A binder to this site on the DUF7674 family protein from Paenibacillus must fit a largely helical surface where acidic and basic side chains surround a few nonpolar ones. Covering the nonpolar groups risks taking water from their charged neighbours. The binder here is a nanobody. All structures and binding changes described are computational predictions rather than observations.

Target: MPEIIKLLSENRNNKLLESIFDYFEEVSNCKDDHLINSIFSVAVLEILGNDEKILRAAQEYMGPKTMQLQLEADRGLGRIR

Starting binder: EVQLVESGGGLVQPGGSLRLSCAASGVTFGIYAWGWFRQAPGKGREFVATHEDYGDEERTNYADSVKGRFTISRDNAGNSVYLQMNSLRAEDTAVYYCLFWVRRPGSPGRYTQYWGQGTQVTVSS

Predicted starting complex, target first:
Amino acid sequence: MPEIIKLLSENRNNKLLESIFDYFEEVSNCKDDHLINSIFSVAVLEILGNDEKILRAAQEYMGPKTMQLQLEADRGLGRIR
Amino acid sequence: EVQLVESGGGLVQPGGSLRLSCAASGVTFGIYAWGWFRQAPGKGREFVATHEDYGDEERTNYADSVKGRFTISRDNAGNSVYLQMNSLRAEDTAVYYCLFWVRRPGSPGRYTQYWGQGTQVTVSS
């Protein structure tokens, strides 16, 4: 995650970020609720939500399901944006 | 210029129905997905429903709180999306936002989101 955060902080088009977030959309559409709730949400979605500037940059790469899960993670943490 | 026009909000009694509409204009890229989100006073934005179209497959997703009561649909002839809301409850009171995703030309993995201005739905006896 630190490398992804660094790339997002640069706020410019990045083919590596495009590939990463395409993969994140595949994970977000996975039917395994344990993977989503225990691993992806904690390791990715909560970390992306720690900084509003990072989150805004990440949203430019998010597909619909990843965005849904990100908003759910924010509400689960009590974050109001 | 891209424009989103939301309509269909208003005041309704508990148990009533409303149909929200959202029409996009000025879109030069293919619309890949539509969504509805809502925000109640003093709360964060909440996911309501999405509709994705992959050409040979449609996917819809709903928040648990609205499953069985709300239906998302799109107009195949135009750039519009709808949210049919039945059996409305006081907790559905919120500003409802539509949005859509397009794939950017030349960057197939990057999505651009366009948000509407919001339409108020109030459910009160």

Numbering is sequential along each chain rather than by an antibody scheme. Each variant is made from and compared with the parent sequence, the best design up to that point.

## Variant 1

W101→M replaces a CDR3 tryptophan that hydrogen-bonds to the backbone of target M62 and lies against G63, P64 and M67. The variant is predicted to bind the target worse. It has no reliably placed complex, so new contacts cannot be assigned. Methionine lacks the broad ring and its hydrogen-bond donor, both plausible causes.

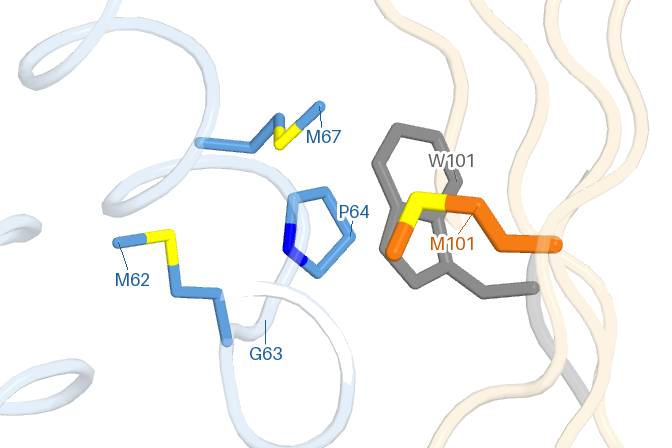
W101→M beside target M62, G63, P64 and M67, with the old side chain gray, the new one orange and target residues blue. Here and below, any dashes link polar atoms that lie close in one sampled model; some don't hold up in repeat predictions, and the text doesn't count them.

## Variant 2

L99→I, R104→Y and S107→L alter CDR3 residues that have no stable target contact. The predicted consequence for complex formation is negligible, and the parent stays. Binder I99 reaches target M67 without evident benefit, while the other two remain unengaged.

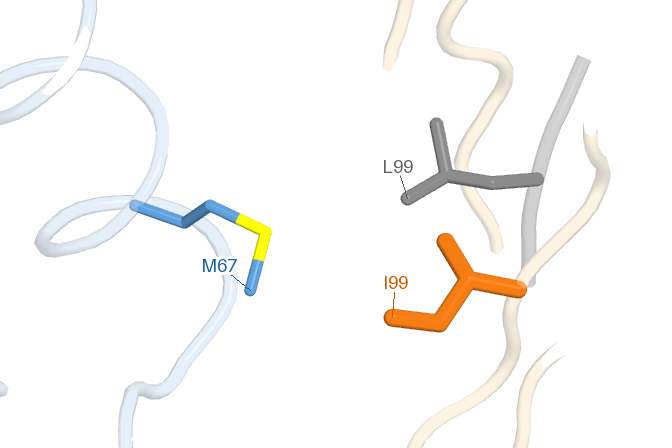
L99→I beside target M67.

## Variant 3

S107→G alone removes a CDR3 side chain that makes no lasting contact. It is expected to leave affinity intact and is not kept. Glycine makes none either, suggesting that the serine contributes little.

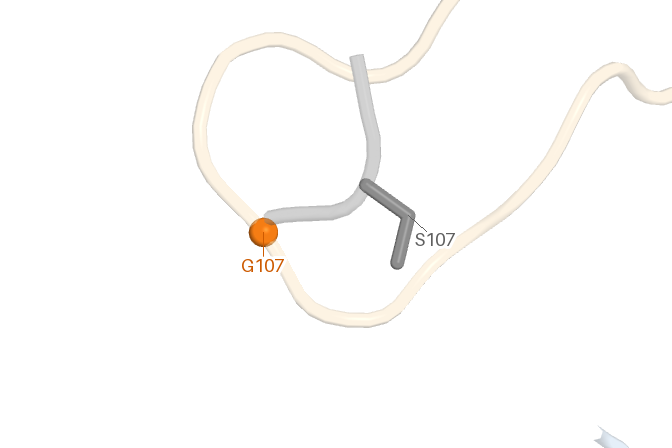
S107→G, with the old binder overlaid on the new pose and no target residue near enough to draw.

## Variant 4

L99→R and R104→F replace unengaged CDR3 residues, and G109→L replaces one that grazes target D22. The variant is predicted to bind about as well and is set aside. In a shifted pose, binder R99 hydrogen-bonds to the target E60 backbone and binder L109 meets target D22, E25 and E26. New framework salt bridges may offset the lost hydrogen bonds to the target M62 and Q59 backbones.

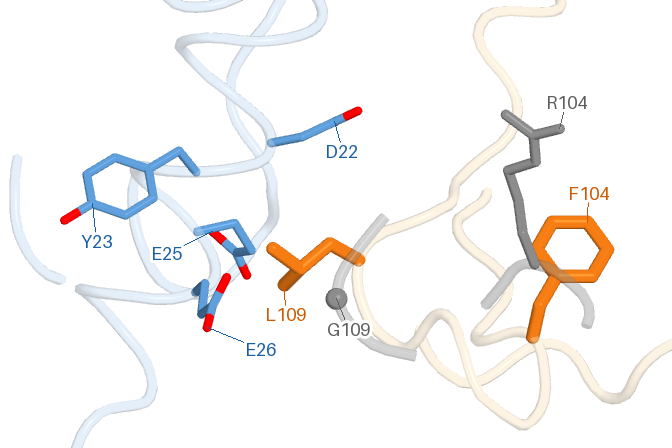
G109→L and R104→F near target D22, Y23, E25 and E26, with the old binder overlaid on the new pose.

## Variant 5

G109→R, T112→D and Q113→N are combined in CDR3. The glycine skims target D22, the threonine has no steady partner, and the glutamine hydrogen-bonds to the target Q59 backbone. The modelled result is a large gain in binding, and this becomes the parent sequence. Binder R109 rests against target D22, D112 stays unengaged, and N113 only brushes target Q59, E60 and M67. These modest contacts do not explain the gain or single out one replacement.

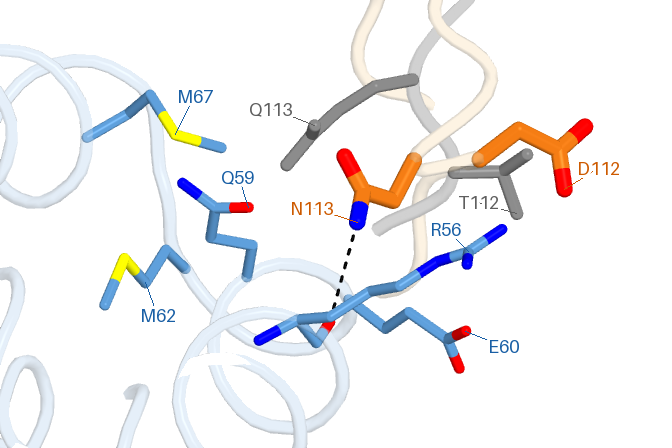
Q113→N and T112→D near target R56, Q59, E60, M62 and M67.

## Variant 6

Y32→H changes a CDR1 residue lying on target P64, while L99→M and N113→G change light contacts around target M67. Together they are expected to lower affinity. Binder M99 meets target M67, but H32 hardly reaches target P64, G113 disengages, and binder R59 loses its hydrogen bond to target N29. Any of these changes could contribute.

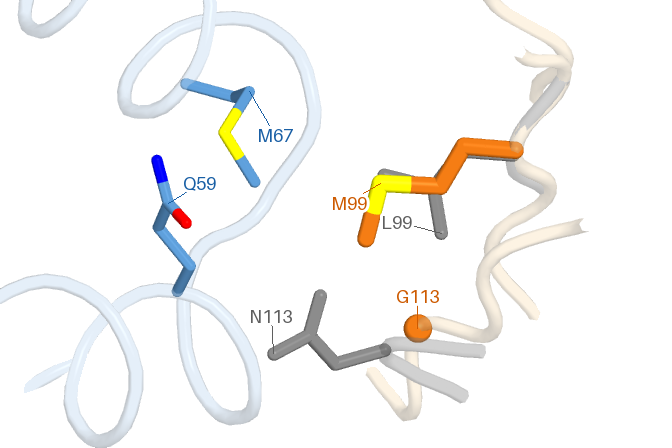
N113→G and L99→M near target Q59 and M67, with the old binder overlaid on the new pose.

## Variant 7

L99→F and N113→S revisit those light contacts, and R110→K replaces an arginine lying against target E60. The variant is predicted to bind worse. Binder K110 forms a salt bridge with target E18, and S113 grazes target Q59. Binder F99 takes up target M67 as framework F37 loses it, so the added ring may merely displace an existing contact.

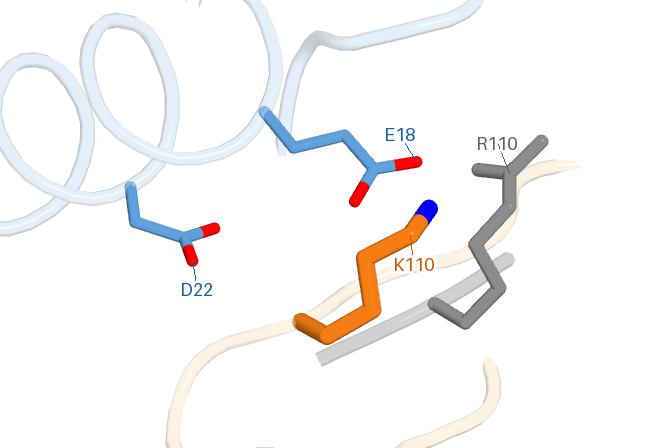
R110→K near target E18 and D22, with the old binder overlaid on the new pose.

## Variant 8

V102→L enlarges a CDR3 residue with no stable target contact. The computed effect on binding is a loss. Leucine also stays clear of the target, so contacts offer no explanation, though the loop carrying binder W101 may be disturbed.

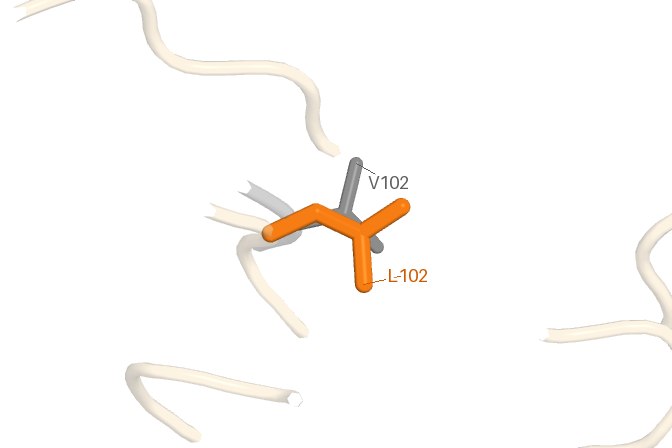
V102→L, with no target residue near enough to draw.

## Variant 9

E52→Y replaces a CDR2 glutamate that touches target P64 and sits near the like-charged E25, while R110→G removes the CDR3 contact with target E60. The pair is expected to raise affinity and is carried forward. Binder Y52 keeps the P64 contact and both touches and hydrogen-bonds to target N29, whereas G110 has no partner. Binder Y54 and R59 also make new contacts with target N29, and binder E57 pairs with target K31. Relieved repulsion and better CDR2 engagement are plausible reasons, although neither replacement is isolated.

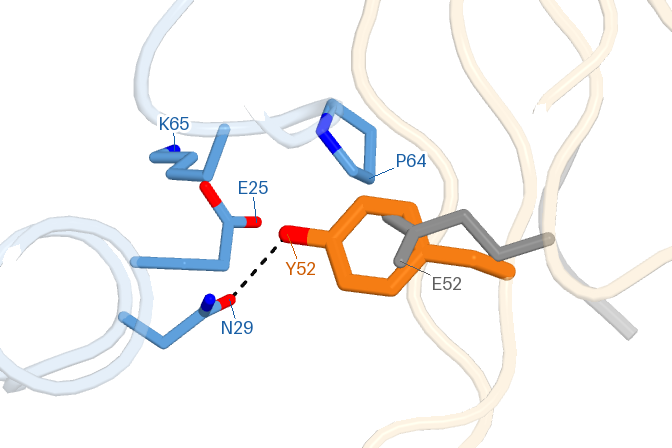
E52→Y among target E25, N29, P64 and K65.

## Variant 10

R109→G removes an arginine that now touches target E18, D22 and Y61 and hydrogen-bonds to the Y61 backbone. The variant is predicted to bind about as well, and the parent keeps its arginine. Glycine barely reaches the target, but binder Y111 gains target P64 and binder W115 regains target M67, perhaps compensating. The arginine appears dispensable in this background.

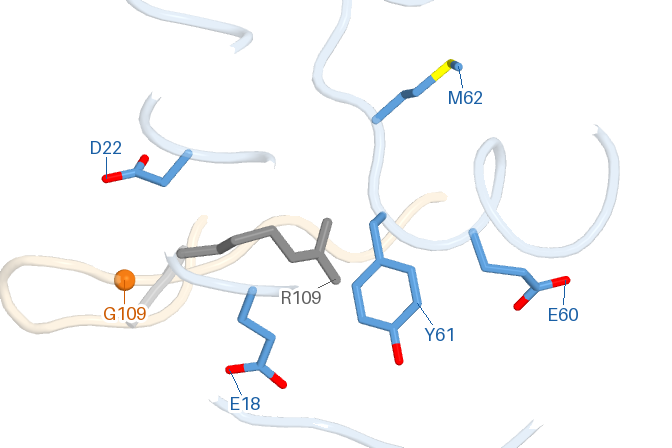
R109→G near target E18, D22, E60, Y61 and M62.

## Variant 11

Y52→F deletes the hydroxyl from the binder ring that touches target P64 and hydrogen-bonds to N29. The predicted consequence for complex formation is a large loss. The pose shifts, with F52 leaving target N29 to lie against P64, K65 and Q68, and framework contacts rearrange. The hydroxyl probably helps hold CDR2 in register.

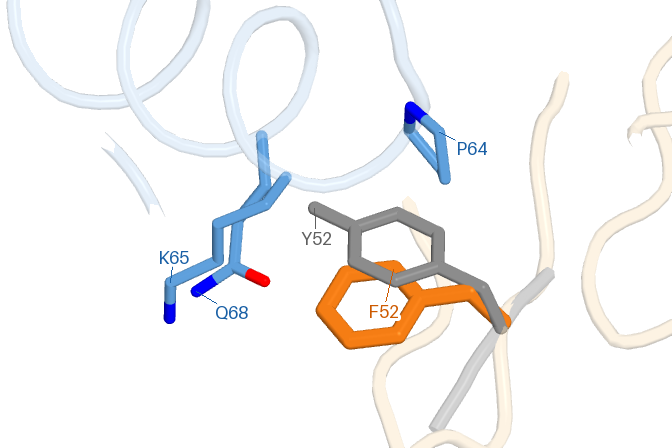
Y52→F near target P64, K65 and Q68, with the old binder overlaid on the new pose.

## Variant 12

W101→Y changes the CDR3 ring contacting target M62, G63 and P64, and P108→R replaces a proline resting on target E18 and S19. They are expected to lower affinity sharply. Binder Y101 nevertheless hydrogen-bonds to the target M62 and G63 backbones, and binder R108 to target S19. The smaller ring or the loss of proline's rigidity may outweigh these bonds, but the two effects cannot be separated.

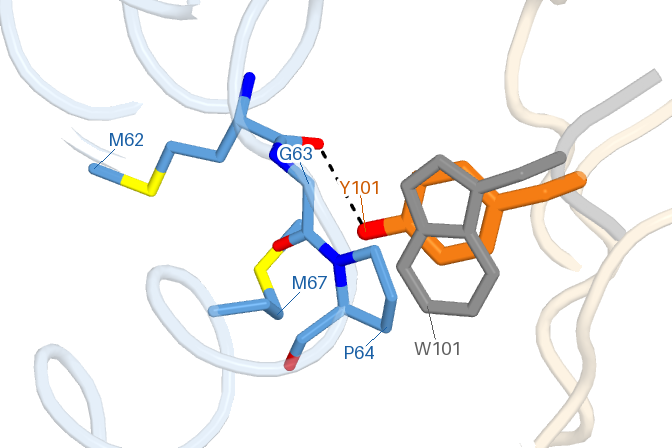
W101→Y beside target M62, G63, P64 and M67.

## Variant 13

Y54→K and R59→N alter CDR2, where the tyrosine touches target N29 and the arginine hydrogen-bonds to its side chain and backbone, close to the like-charged K31. The variant is predicted to bind worse. Neither new residue holds a contact, and binder Y52 also loses target N29, suggesting that these CDR2 residues support one another.

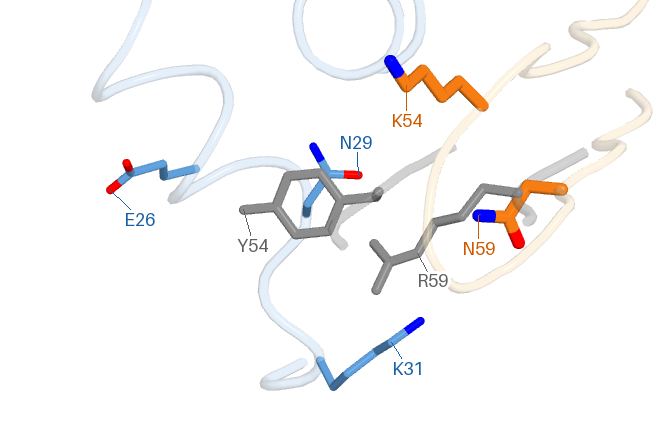
R59→N and Y54→K near target E26, N29 and K31.

## Variant 14

L99→A shortens a CDR3 side chain that only grazes target M67. The modelled outcome is a gain in binding, and the variant becomes the parent sequence. Alanine has no steady contact, but binder R45 reaches target L71 and binder R104 reaches target E18, although binder K43 nears the like-charged target R75. A smaller residue may let the surrounding surface settle, consistent with the lack of improvement in variants carrying isoleucine, arginine, methionine or phenylalanine here.

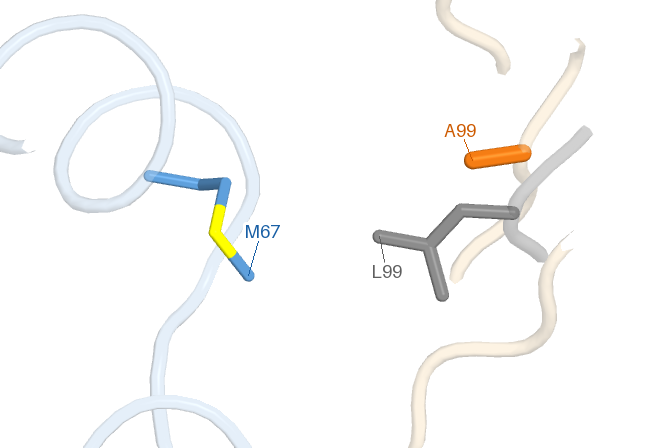
L99→A beside target M67.

## Variant 15

A33→I enlarges a CDR1 residue against target P64, and R103→N removes a CDR3 salt bridge with target D22. The pair is expected to reduce affinity greatly. No dependable pose emerges. Crowding at the proline, loss of the charge pair, or both could be responsible.

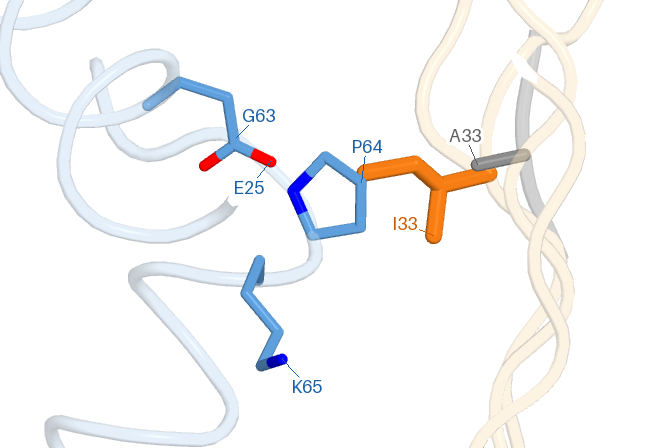
A33→I near target E25, G63, P64 and K65, with the variant overlaid on the earlier design's pose.

## Variant 16

Y52→F is now made in the parent carrying A99, where the tyrosine still touches target P64 and hydrogen-bonds to N29. The variant is predicted to bind far worse. Binder F52 keeps target P64 but loses N29, and new CDR3 contacts with target E18 and D22 do not compensate. A similar result in two backgrounds strengthens the case for the hydroxyl.

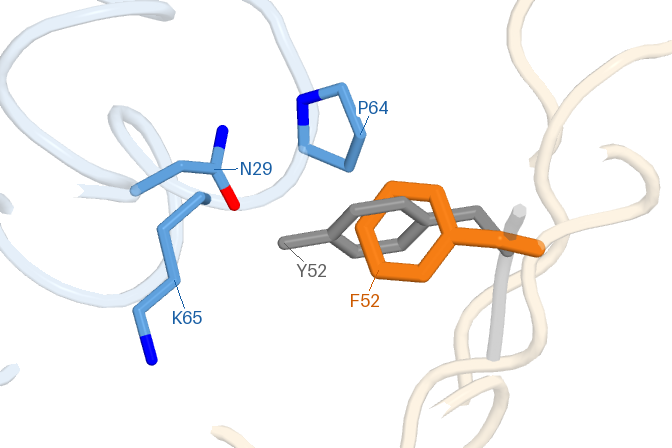
Y52→F near target N29, P64 and K65.

## Variant 17

Y52→N and Y54→N replace both CDR2 rings that touch target N29. The predicted effect on complex formation is a loss. Binder N52 barely meets target P64 and N54 has no partner, while binder E57 loses target K31 and binder R59 loses the target N29 backbone. Asparagine can hydrogen-bond but is probably too short to stand in for tyrosine.

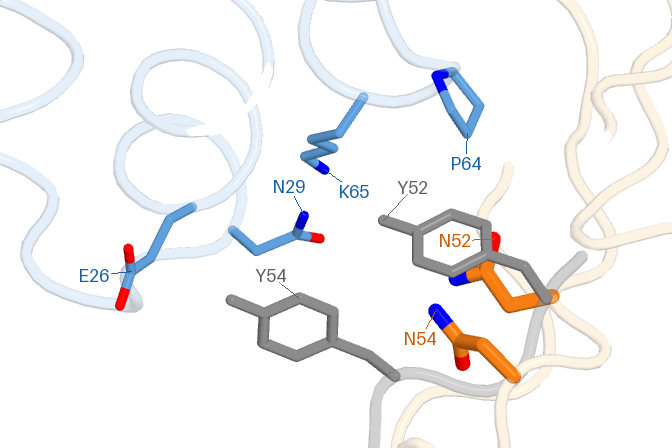
Y52→N and Y54→N near target E26, N29, P64 and K65.

## Variant 18

N113→K lengthens a CDR3 residue that now hydrogen-bonds to the target Q59 backbone. It is expected to lower affinity substantially. Lysine keeps that bond and reaches target M67, but binder W101 loses M67, and contacts with target L71 and K31 are lost elsewhere. The long, charged side chain may intrude on the nonpolar patch.

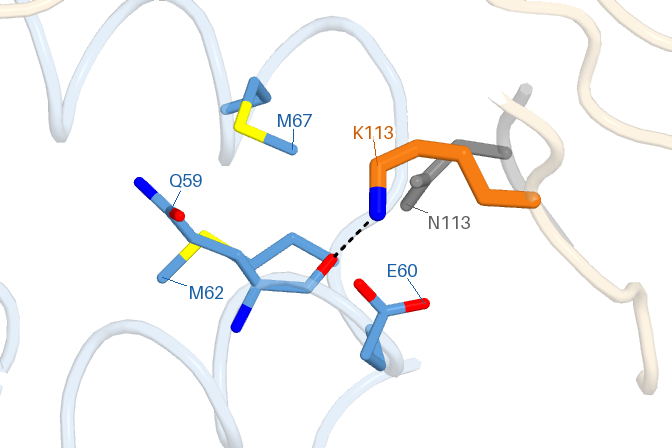
N113→K near target Q59, E60, M62 and M67.

## The resulting design and the target's preferences

The best design is variant 14, which carries E52→Y, L99→A, G109→R, R110→G, T112→D and Q113→N. It is predicted to bind far better than the starting binder, with a confidently modelled interface.

Final binder: EVQLVESGGGLVQPGGSLRLSCAASGVTFGIYAWGWFRQAPGKGREFVATHYDYGDEERTNYADSVKGRFTISRDNAGNSVYLQMNSLRAEDTAVYYCAFWVRRPGSPRGYDNYWGQGTQVTVSS

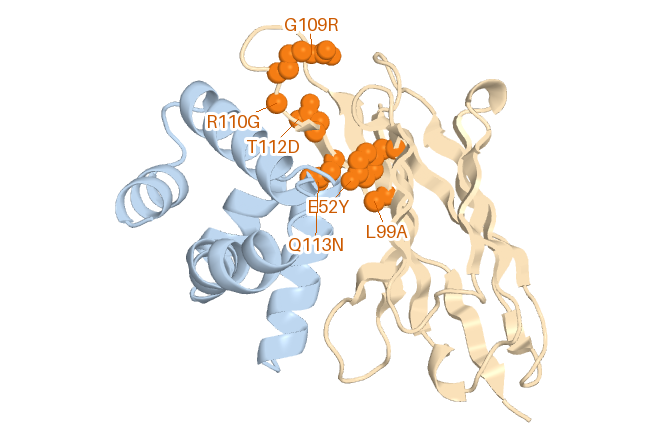
The whole final complex, with the target pale blue, the binder pale orange and side chains that differ from the start as orange spheres.

The predictions favor aromatic cover over the target stretch from M62 to M67, centred on tryptophan at binder position 101 with its backbone hydrogen bond. Binder Y32, A33 and Y111 gather around target P64, and framework F37, F47 and W115 extend the cover across target M67, Q68 and L71. At position 52 they favor tyrosine, whose hydroxyl can reach target N29 with support from binder Y54 and R59.

Around this core, binder R103, R104 and E57 form salt bridges with target D22, E18 and K31, respectively, though none is tested alone. The predictions favor alanine at binder position 99, valine over leucine at 102 and asparagine over lysine at 113, while 107 and 109 tolerate glycine. They argue against losing the Y52 hydroxyl, giving up W101, stripping CDR2 of its N29 contacts, or adding bulk near target M67 simply to make another contact.